Beta-lactamase from Helicobacter suis: a minibinder worked through round by round

Target, beta-lactamase from Helicobacter suis (possibly one domain of it): MQYYKKAGDLGNAEGYYNVAEYLGDYRGDQYECRIKQDVQKAMQYLYKAAGMGLAKAYEYLGTMYRFESPLKKQDYKKAFEYYKKAADMGDTEATTQLAIMYKDGLGVQKDPQKSKEYYEEAGTE
Starting binder, 65 residues: VPSPGTPAGRREAAKLARLVELYKTLLLLAFEYFAARDAGDKRRAKRVFRRIFAVQREIERVEAL

Backbone model:
């Protein structure tokens, strides 16, 4: 029979989480701090990859700003800027997202004609 | 950094692309974890926590390649 601590010592994520739950917040708080640190590292990595010319990294930066979360305020204008950069580099998912943003007026004034043009561009590629 | 036209350069570019995918996944899971935690949804938070841990392990594995 394994204690939750022993399962955590063996690298089992469920065991580690359960130990934090049973022992109170101390380990849970440290783990949440690590998640926040990893978010910062992920941001830095995406910016680096984008600077090296990876269009998909710009698309992911756009996605990060499109979502609302407790960690990061949604920012449709920034999402649009990053999706535009990715789309200009040929990223089809970013082109589709631009079409959606014009259709629904997200970060830009609603423009059904530009939305249609972007959908057609994404469909050809 | 090796030239992308060589086998070593292609391997490094593939590593970069894989890490970008993993870090994007980590970001989305982190957003979900704190949303579930703030909503008091312990079952969802636990499920997402397990996925975060798995992604963190995969990032470490890929970075060591």
């Amino acid at each position: 029979m394994q204690y939750y601590k022993k399962a955590g010592d063996l690298g089992n994520a469920e065991g580690y989480y359960n130990v934090a739950e049973y022992l109170g917040d101390y380990r849970g708080d440290q783990y949440e701090c690590r998640i926040k640190q990893d978010v910062q590292k992920a941001m830095q990595y995406l910016y680096k990859a984008a600077g090296m010319g990876l269009a998909k990294a710009y698309e992911y930066l756009g996605t990060m700003y499109r979502f609302e979360s407790p960690l990061k305020k949604q920012d449709y204008k920034k999402a649009f800027e990053y999706y535009k950069k990715a789309a200009d580099m040929g990223d089809t998912e970013a082109t589709t997202q631009l079409a959606i943003m014009y259709k629904d007026g997200l970060g830009v004034q609603k423009d059904p004609q530009k939305s249609k043009e972007y959908y057609e561009e994404a469909g050809t590629e | 950094v090796p030239s992308p036209g060589t086998p070593a350069g292609r391997r490094e570019a593939a590593k970069l692309a894989r890490l970008v995918e993993l870090y994007k996944t980590l970001l989305l899971l982190a957003f979900e974890y704190f949303a579930a935690r703030d909503a008091g949804d312990k079952r969802r938070a636990k499920r997402v926590f397990r996925r975060i841990f798995a992604v963190q392990r995969e990032i470490e594995r890929v970075e060591a390649l």

All structures here are modelled, and each mutation is judged in silico by how a model scores the interface; nothing is measured.

1. What happens when F34P puts a proline near the end of the binder's helix 1? Prediction: the variant scores far below the starting design, which remains the current lead. Phe34 of the binder rests on the target's Glu32, Ile35, Lys36, Pro70 and Leu71. With Pro34 the model finds no dependable placement, so no new contacts can be read. A likely reason is that proline disrupts a helix, besides removing the aromatic ring.

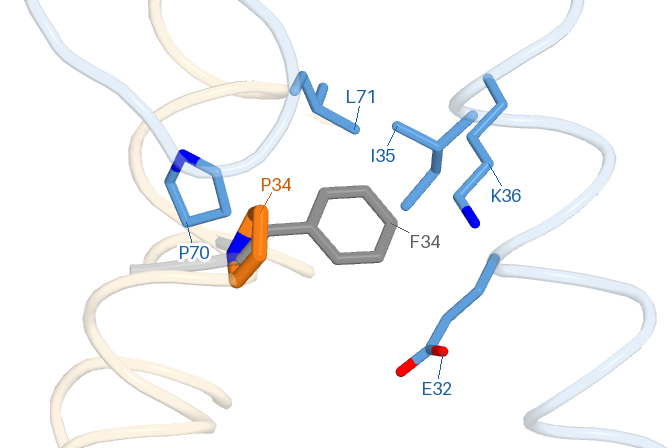
Close-up of F34P laid onto the earlier design's pose, with the old side chain gray, the new one orange and the target's Glu32, Ile35, Lys36, Pro70 and Leu71 blue. These views use one predicted model apiece and draw its polar contacts as dashes; the discussion ignores those that don't recur across predictions.

2. Can two phenylalanines become acids, with F31D in helix 1 and F49D in helix 2? Prediction: the pair is strongly disfavored by the calculation, and the starting design stays in the lead. Phe31 packs against the target's Met64, Phe67, Ser69, Leu71 and Lys72; Asp31 keeps only a hydrogen bond to Ser69. Phe49 lies on Tyr16, Tyr17 and Tyr31; Asp49 gains a hydrogen bond to Tyr17 and a salt bridge with Arg34. The pose shifts too. The new polar contacts probably don't repay the lost greasy surface, though the two mutations can't be judged separately.

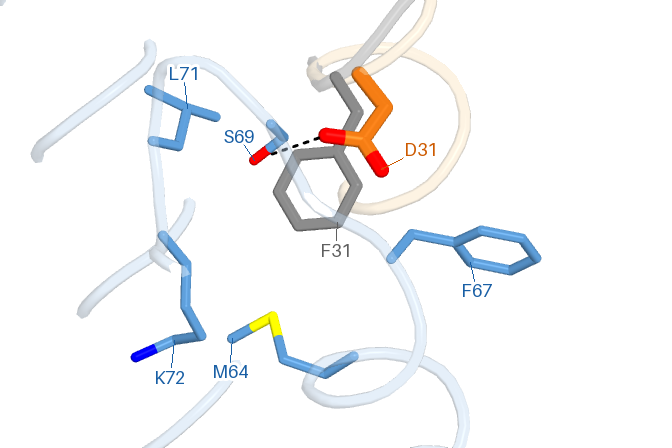
Close-up of F31D, with the target's Met64, Phe67, Ser69, Leu71 and Lys72.

3. Both mutations here remove a charged or potentially charged group from helix 1: how does E21L with R37H fare? Prediction: it is a far poorer predicted binder, and the lead is unchanged. In the starting design, Glu21 of the binder hydrogen-bonds to the target's Tyr60 and packs against it, while Arg37 forms a salt bridge with the target's Glu32. Leu21 and His37 keep only slight contact with those same residues. Leucine can't hydrogen-bond through its side chain, and histidine is mostly uncharged at neutral pH, which may explain the fall. Which loss matters more is unknown.

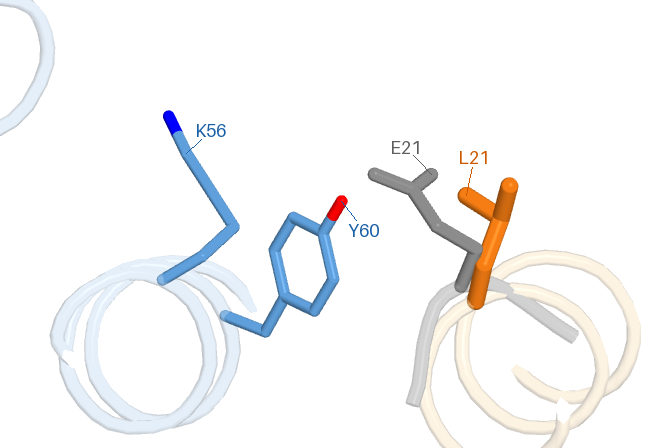
Close-up of E21L, with the target's Lys56 and Tyr60.

4. Suppose R37H returns, now beside Y33Q one helical turn earlier. Does the pair hold? Prediction: it comes out far behind the starting design, which is kept. Tyr33 of the binder hydrogen-bonds to the target's Glu32 and packs on Glu32 and Ile35; Arg37 pairs its charge with the same Glu32. The variant has no trustworthy pose, so its contacts are unknown. Glutamine is polar but has no ring to cover Ile35, and histidine is a weaker partner for an acid, so both changes plausibly hurt. Neither is tested alone.

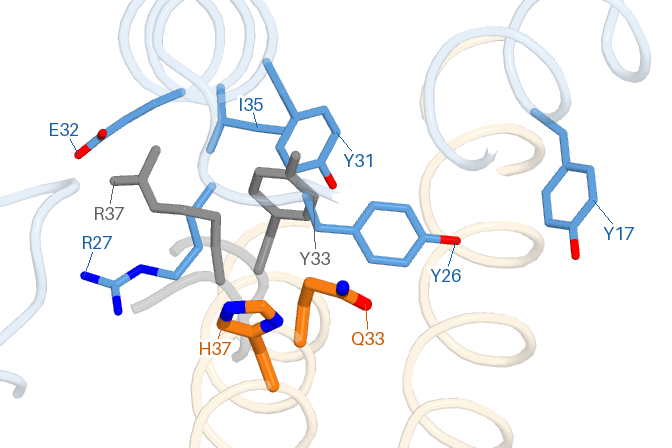
Close-up of Y33Q and R37H, with the target's Tyr17, Tyr26, Arg27, Tyr31, Glu32 and Ile35.

5. How does the middle of helix 1 take a positive charge, in the single mutation L26R? Prediction: affinity is predicted to be far lower, and the starting design still leads. Leu26 packs against the target's Asp38, so an arginine might seem a natural partner for that acid. Yet the model can't place the variant with confidence, and no salt bridge can be claimed. The inference is that a long, charged side chain suits this position poorly, even with an acid nearby.

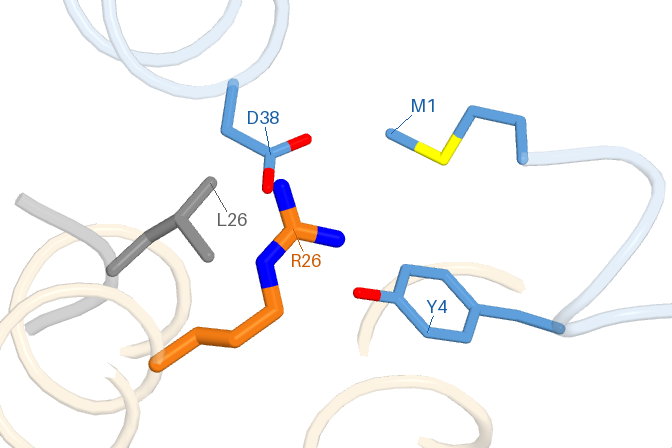
Close-up of L26R, with the target's Met1, Tyr4 and Asp38.

6. Y23R and L27F sit one turn apart on helix 1. What does the pair do? Prediction: the calculation places it far below the starting design, so neither mutation is carried forward. Tyr23 of the binder packs on the target's Lys41, Ala42 and Tyr45, and Leu27 on Val39, Ala42 and Met64. The new pose is too uncertain to read. Arg23 would bring positive charge near Lys41, and Phe27 is bulkier than leucine; either could be at fault, and this round can't separate them.

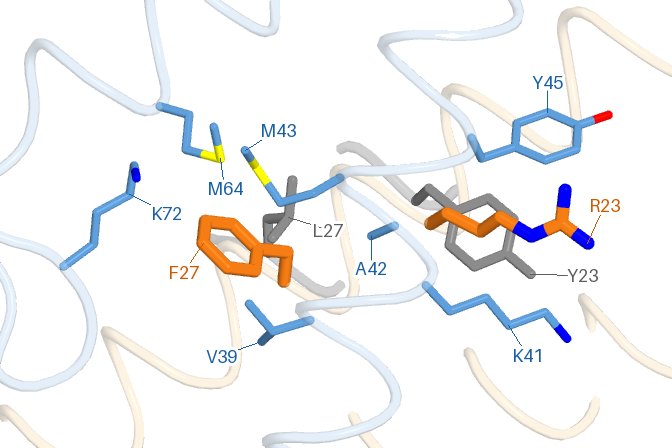
Close-up of L27F and Y23R laid onto the earlier design's pose, with the target's Val39, Lys41, Ala42, Met43, Tyr45, Met64 and Lys72.

7. Would larger aromatic surface help, with F31W in helix 1 and Q56F in helix 2? Prediction: the double mutant scores far below the starting design, which remains the current lead. Phe31 already covers the target's Met64, Phe67, Ser69, Leu71 and Lys72, while Gln56 hydrogen-bonds to Asp38. No reliable placement emerges for the variant. Tryptophan may be too large for the space Phe31 fills, and phenylalanine can't replace glutamine's hydrogen bond; the blame stays shared.

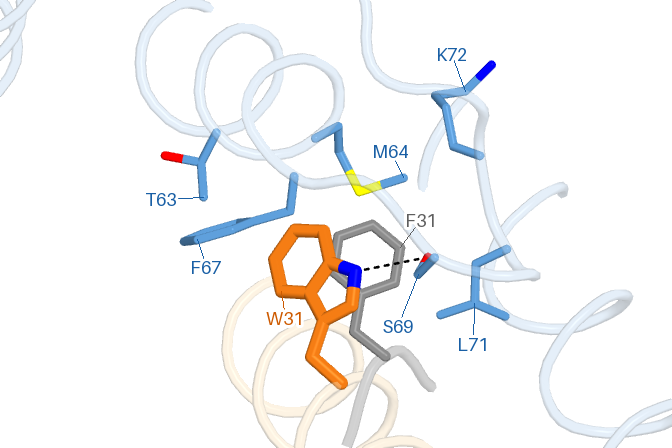
Close-up of F31W, with the target's Thr63, Met64, Phe67, Ser69, Leu71 and Lys72.

8. What if position 33 becomes positive and position 38 greasy, through Y33R and D38L near the end of helix 1? Prediction: this is a far poorer predicted binder, and the starting design keeps its place. Tyr33 hydrogen-bonds to the target's Glu32 and packs on Glu32 and Ile35, whereas the binder's Asp38 has only a slight contact with Pro70. Again the modelled pose is unreliable. Arg33 could in principle attract Glu32, but it gives up the aromatic ring, which may be the costlier change. D38L is not isolated.

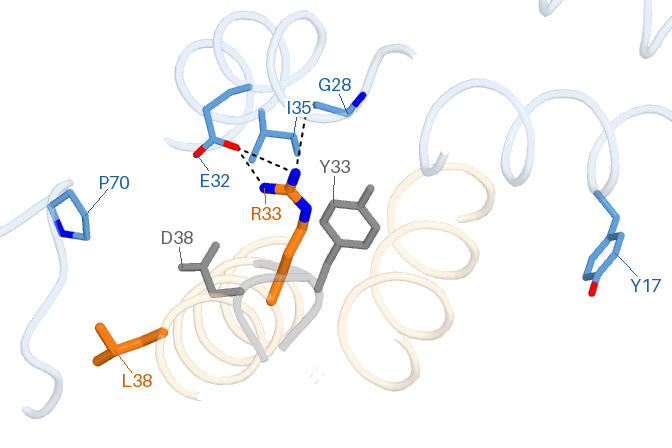
Close-up of Y33R and D38L, with the target's Tyr17, Gly28, Glu32, Ile35 and Pro70.

9. One helix 1 position grows and another shrinks in L26F with F34A. What is the net effect? Prediction: the pair scores above the starting design and becomes the current lead. Leu26 touches only the target's Asp38, while Phe26 reaches Asp38, Val39 and Ala42. Ala34 gives up Glu32, Ile35 and Lys36 but stays on Pro70 and Leu71. Elsewhere, the binder's Asp38 now packs on Pro70 and its Lys46 forms a salt bridge with Asp25, while Tyr33 loses its hydrogen bond to Glu32. The wider greasy contact of Phe26 is a plausible source of the gain, but the mutations arrive together.

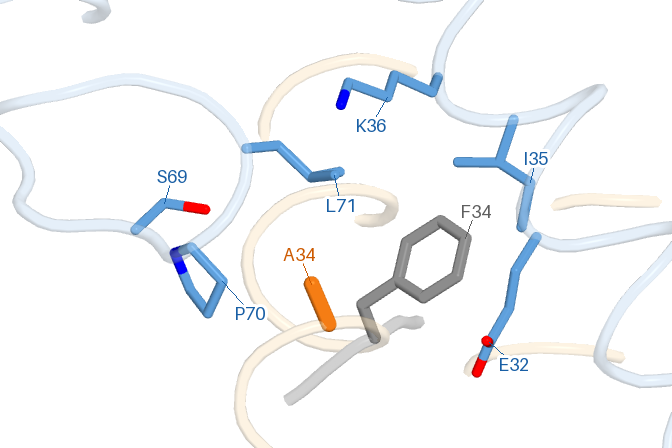
Close-up of F34A, with the target's Glu32, Ile35, Lys36, Ser69, Pro70 and Leu71.

10. Two phenylalanines of the current lead are replaced, by F26Q in helix 1 and F53L in helix 2. Does the interface survive? Prediction: the variant falls far behind, and Phe26 and Phe53 both stay. In the lead, Phe26 packs on the target's Asp38, Val39 and Ala42, and Phe53 on Tyr4, Tyr16, Val19 and Ala20. The model offers no pose firm enough to show what replaces them. Glutamine is polar where Phe26 meets greasy Val39 and Ala42, which may be part of the problem; the share owed to F53L is unknown.

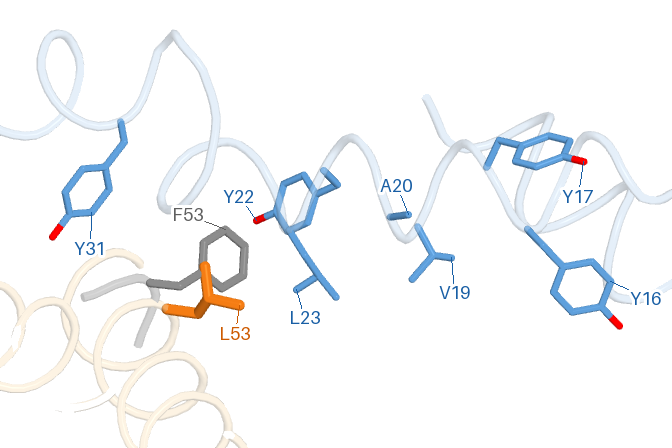
Close-up of F53L, with the target's Tyr16, Tyr17, Val19, Ala20, Tyr22, Leu23 and Tyr31.

11. Leucine and isoleucine have the same atoms in a different arrangement. Does L27I, alone in helix 1, make a difference? Prediction: yes, it scores below the current lead, so Leu27 is retained. Leu27 packs on the target's Val39, Ala42, Met43, Leu46 and Met64; Ile27 keeps all of these except Leu46. The binder also loses Glu21's packing on Tyr60, Arg37's salt bridge with Glu32 and Phe53's contact with Tyr4, while Val20 gains Ala57. The branched shape of isoleucine probably fits this greasy patch less well, even though greasiness is nearly unchanged.

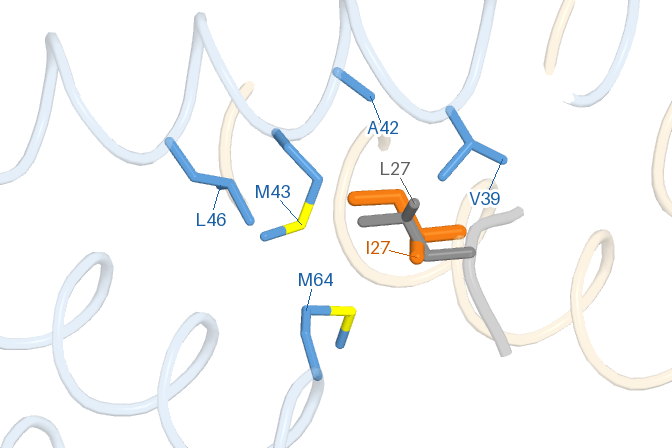
Close-up of L27I, with the target's Val39, Ala42, Met43, Leu46 and Met64.

12. Arginine is tried again at position 26, as F26R, together with E21V. Can it work in the current lead? Prediction: the pair is heavily disfavored, and the lead does not change. This time the contacts are visible: Arg26 forms a salt bridge with the target's Asp38 and packs on Tyr22, but Phe26's contacts with Val39 and Ala42 are gone. Val21 still packs on Tyr60, without Glu21's hydrogen bond. The whole pose differs as well. One salt bridge seems not to make up for the lost greasy contact, though E21V clouds the comparison.

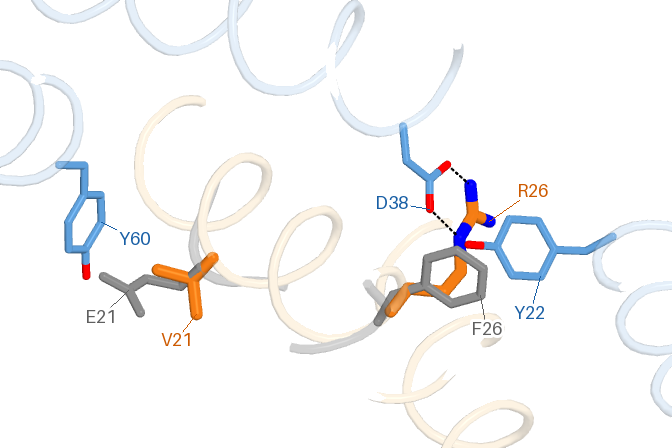
Close-up of F26R and E21V, the old binder laid onto the new pose, with the target's Tyr22, Asp38 and Tyr60.

13. How much do small changes of shape matter in L19I, on helix 1, and I52V, on helix 2? Prediction: the variant comes out behind the current lead, which is kept. Ile19 packs on the target's Tyr45 just as Leu19 does. Ile52 has only slight contact with Tyr31 and Ile35, and Val52 has none that lasts. Glu21 loses its contacts with Tyr60, and Leu27 loses Leu46, while Val20 gains Ala57. Poorer fit from the reshaped side chains is possible, but the contacts don't single out either mutation.

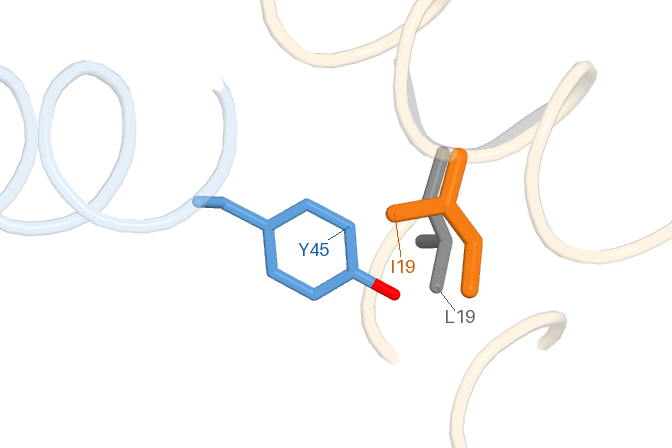
Close-up of L19I, with the target's Tyr45.

14. V20T swaps a greasy side chain in helix 1 for a polar one of similar size. Is that a cost? Prediction: no; predicted affinity is higher, and V20T joins L26F and F34A in the current lead. Val20 packs on the target's Tyr45, Leu54 and Tyr60; Thr20 packs on Ala49, Leu54, Ala57 and Tyr60. Leu16 of the binder also gains Ala49 and Met52, and Tyr33 gains Tyr31. Glu21 loses its contacts with Tyr60, yet the score rises, so those contacts are not indispensable. Threonine's similar size may let it keep packing here despite its added polarity.

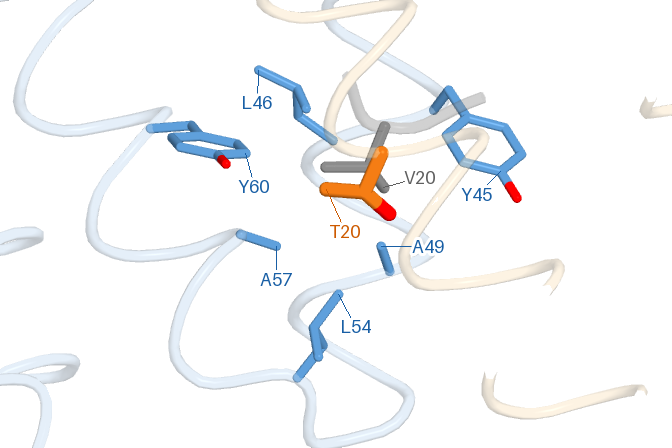
Close-up of V20T, with the target's Tyr45, Leu46, Ala49, Leu54, Ala57 and Tyr60.

15. What follows from L19Y in helix 1 with E58M in helix 2? Prediction: the pair lands far below the current lead, and both original residues stay. Tyr19, like Leu19, packs on the target's Tyr45. Neither Glu58 nor Met58 holds a lasting contact with the target. The one recorded loss is Tyr33's packing on Tyr31, which hardly accounts for so large a drop. Tyrosine's extra bulk may be awkward at position 19, but the contacts leave the result largely unexplained.

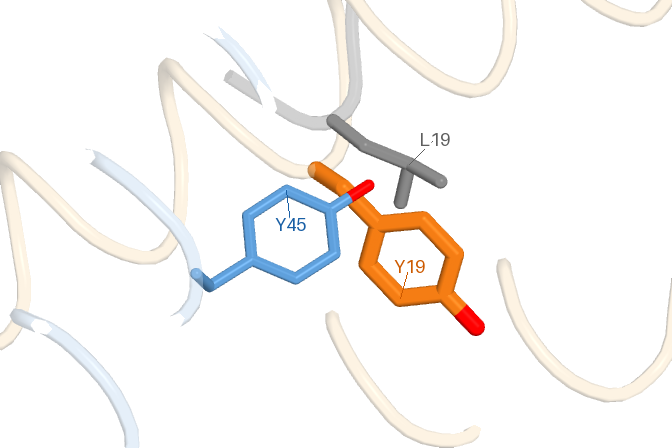
Close-up of L19Y, with the target's Tyr45.

16. L27F is now tried alone. Does the larger ring suit the middle of helix 1? Prediction: it scores far below the current lead, so Leu27 stays. Leu27 packs on the target's Val39, Ala42, Met43, Leu46 and Met64, and with Phe27 no dependable pose remains. Phenylalanine is just as greasy in character but bulkier and flat, so size and shape are the likely trouble. The result also shows that L27F is harmful in the prediction without Y23R beside it.

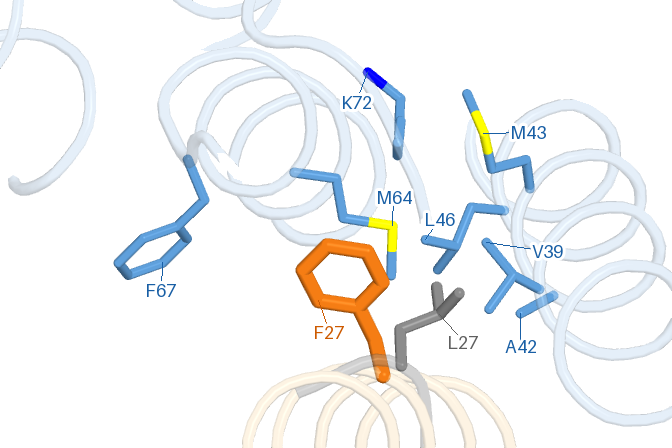
Close-up of L27F, with the target's Val39, Ala42, Met43, Leu46, Met64, Phe67 and Lys72.

17. Helix 2 receives F49Y and E60K. What do a hydroxyl and a reversed charge do? Prediction: the double mutant is a better predicted binder than the current lead and replaces it. Phe49 packs on the target's Tyr22 and Leu23; Tyr49 keeps Tyr22 only. Glu60 has a slight contact with Lys5, and Lys60 has no lasting one. Ala30 gains Ile35, while Leu16 loses Leu54. Tyrosine does preserve the aromatic ring, but these contacts don't explain the gain, nor show which mutation brings it.

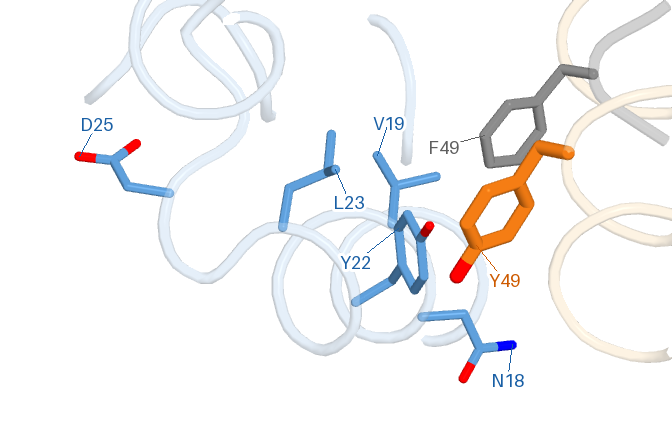
Close-up of F49Y, with the target's Asn18, Val19, Tyr22, Leu23 and Asp25.

The overall best is the design from round 17, which carries V20T, L26F, F34A, F49Y and E60K and scores far above the starting design in the prediction.

Final binder: VPSPGTPAGRREAAKLARLTELYKTFLLLAFEYAAARDAGDKRRAKRVYRRIFAVQREIKRVEAL

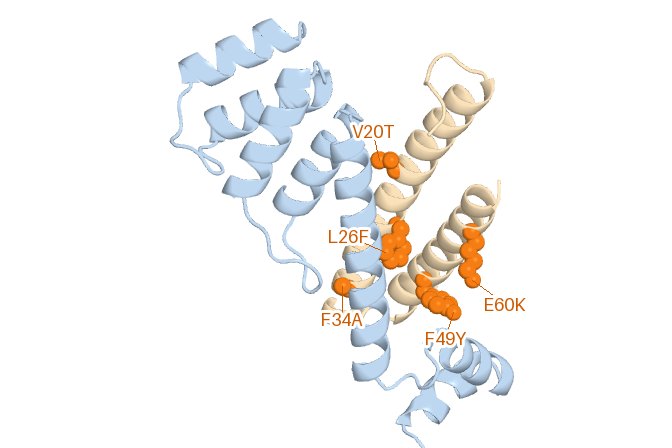
The whole final complex, with the target pale blue, the binder pale orange and the side chains that differ from the start shown as orange spheres.

What this target wants from a binder, as far as the predictions go, is a mostly greasy face along helix 1. Its center is position 27, where leucine meets Val39, Ala42, Met43, Leu46 and Met64 of the target. Isoleucine and phenylalanine each do worse there alone, so both size and shape count. Position 26 favors a greasy side chain: arginine fails alone in the starting design, and glutamine and arginine fail in combinations later. Phenylalanine arrives in a winning pair, so its own credit is unproven. Position 20 favors threonine over valine, a result that stands alone.

Toward the end of helix 1, proline at position 34 is to be avoided, while alanine is tolerated alongside L26F. Keeping Phe31, Tyr33 and Arg37 is the safer choice, since every replacement tried there scores far lower, though always with a partner mutation. Arg37 offers the target's Glu32 an opposite charge. Leu19 is likewise best kept, with the same doubt.

On helix 2, position 49 seems to want an aromatic ring: tyrosine appears in a gain and aspartate in a loss, both in pairs. Gln56 supplies a hydrogen bond to the target's Asp38, and its only replacement, also paired, does badly. The general caution is against trading greasy contact for a single charge or hydrogen bond, and against assuming that a bigger ring fits better.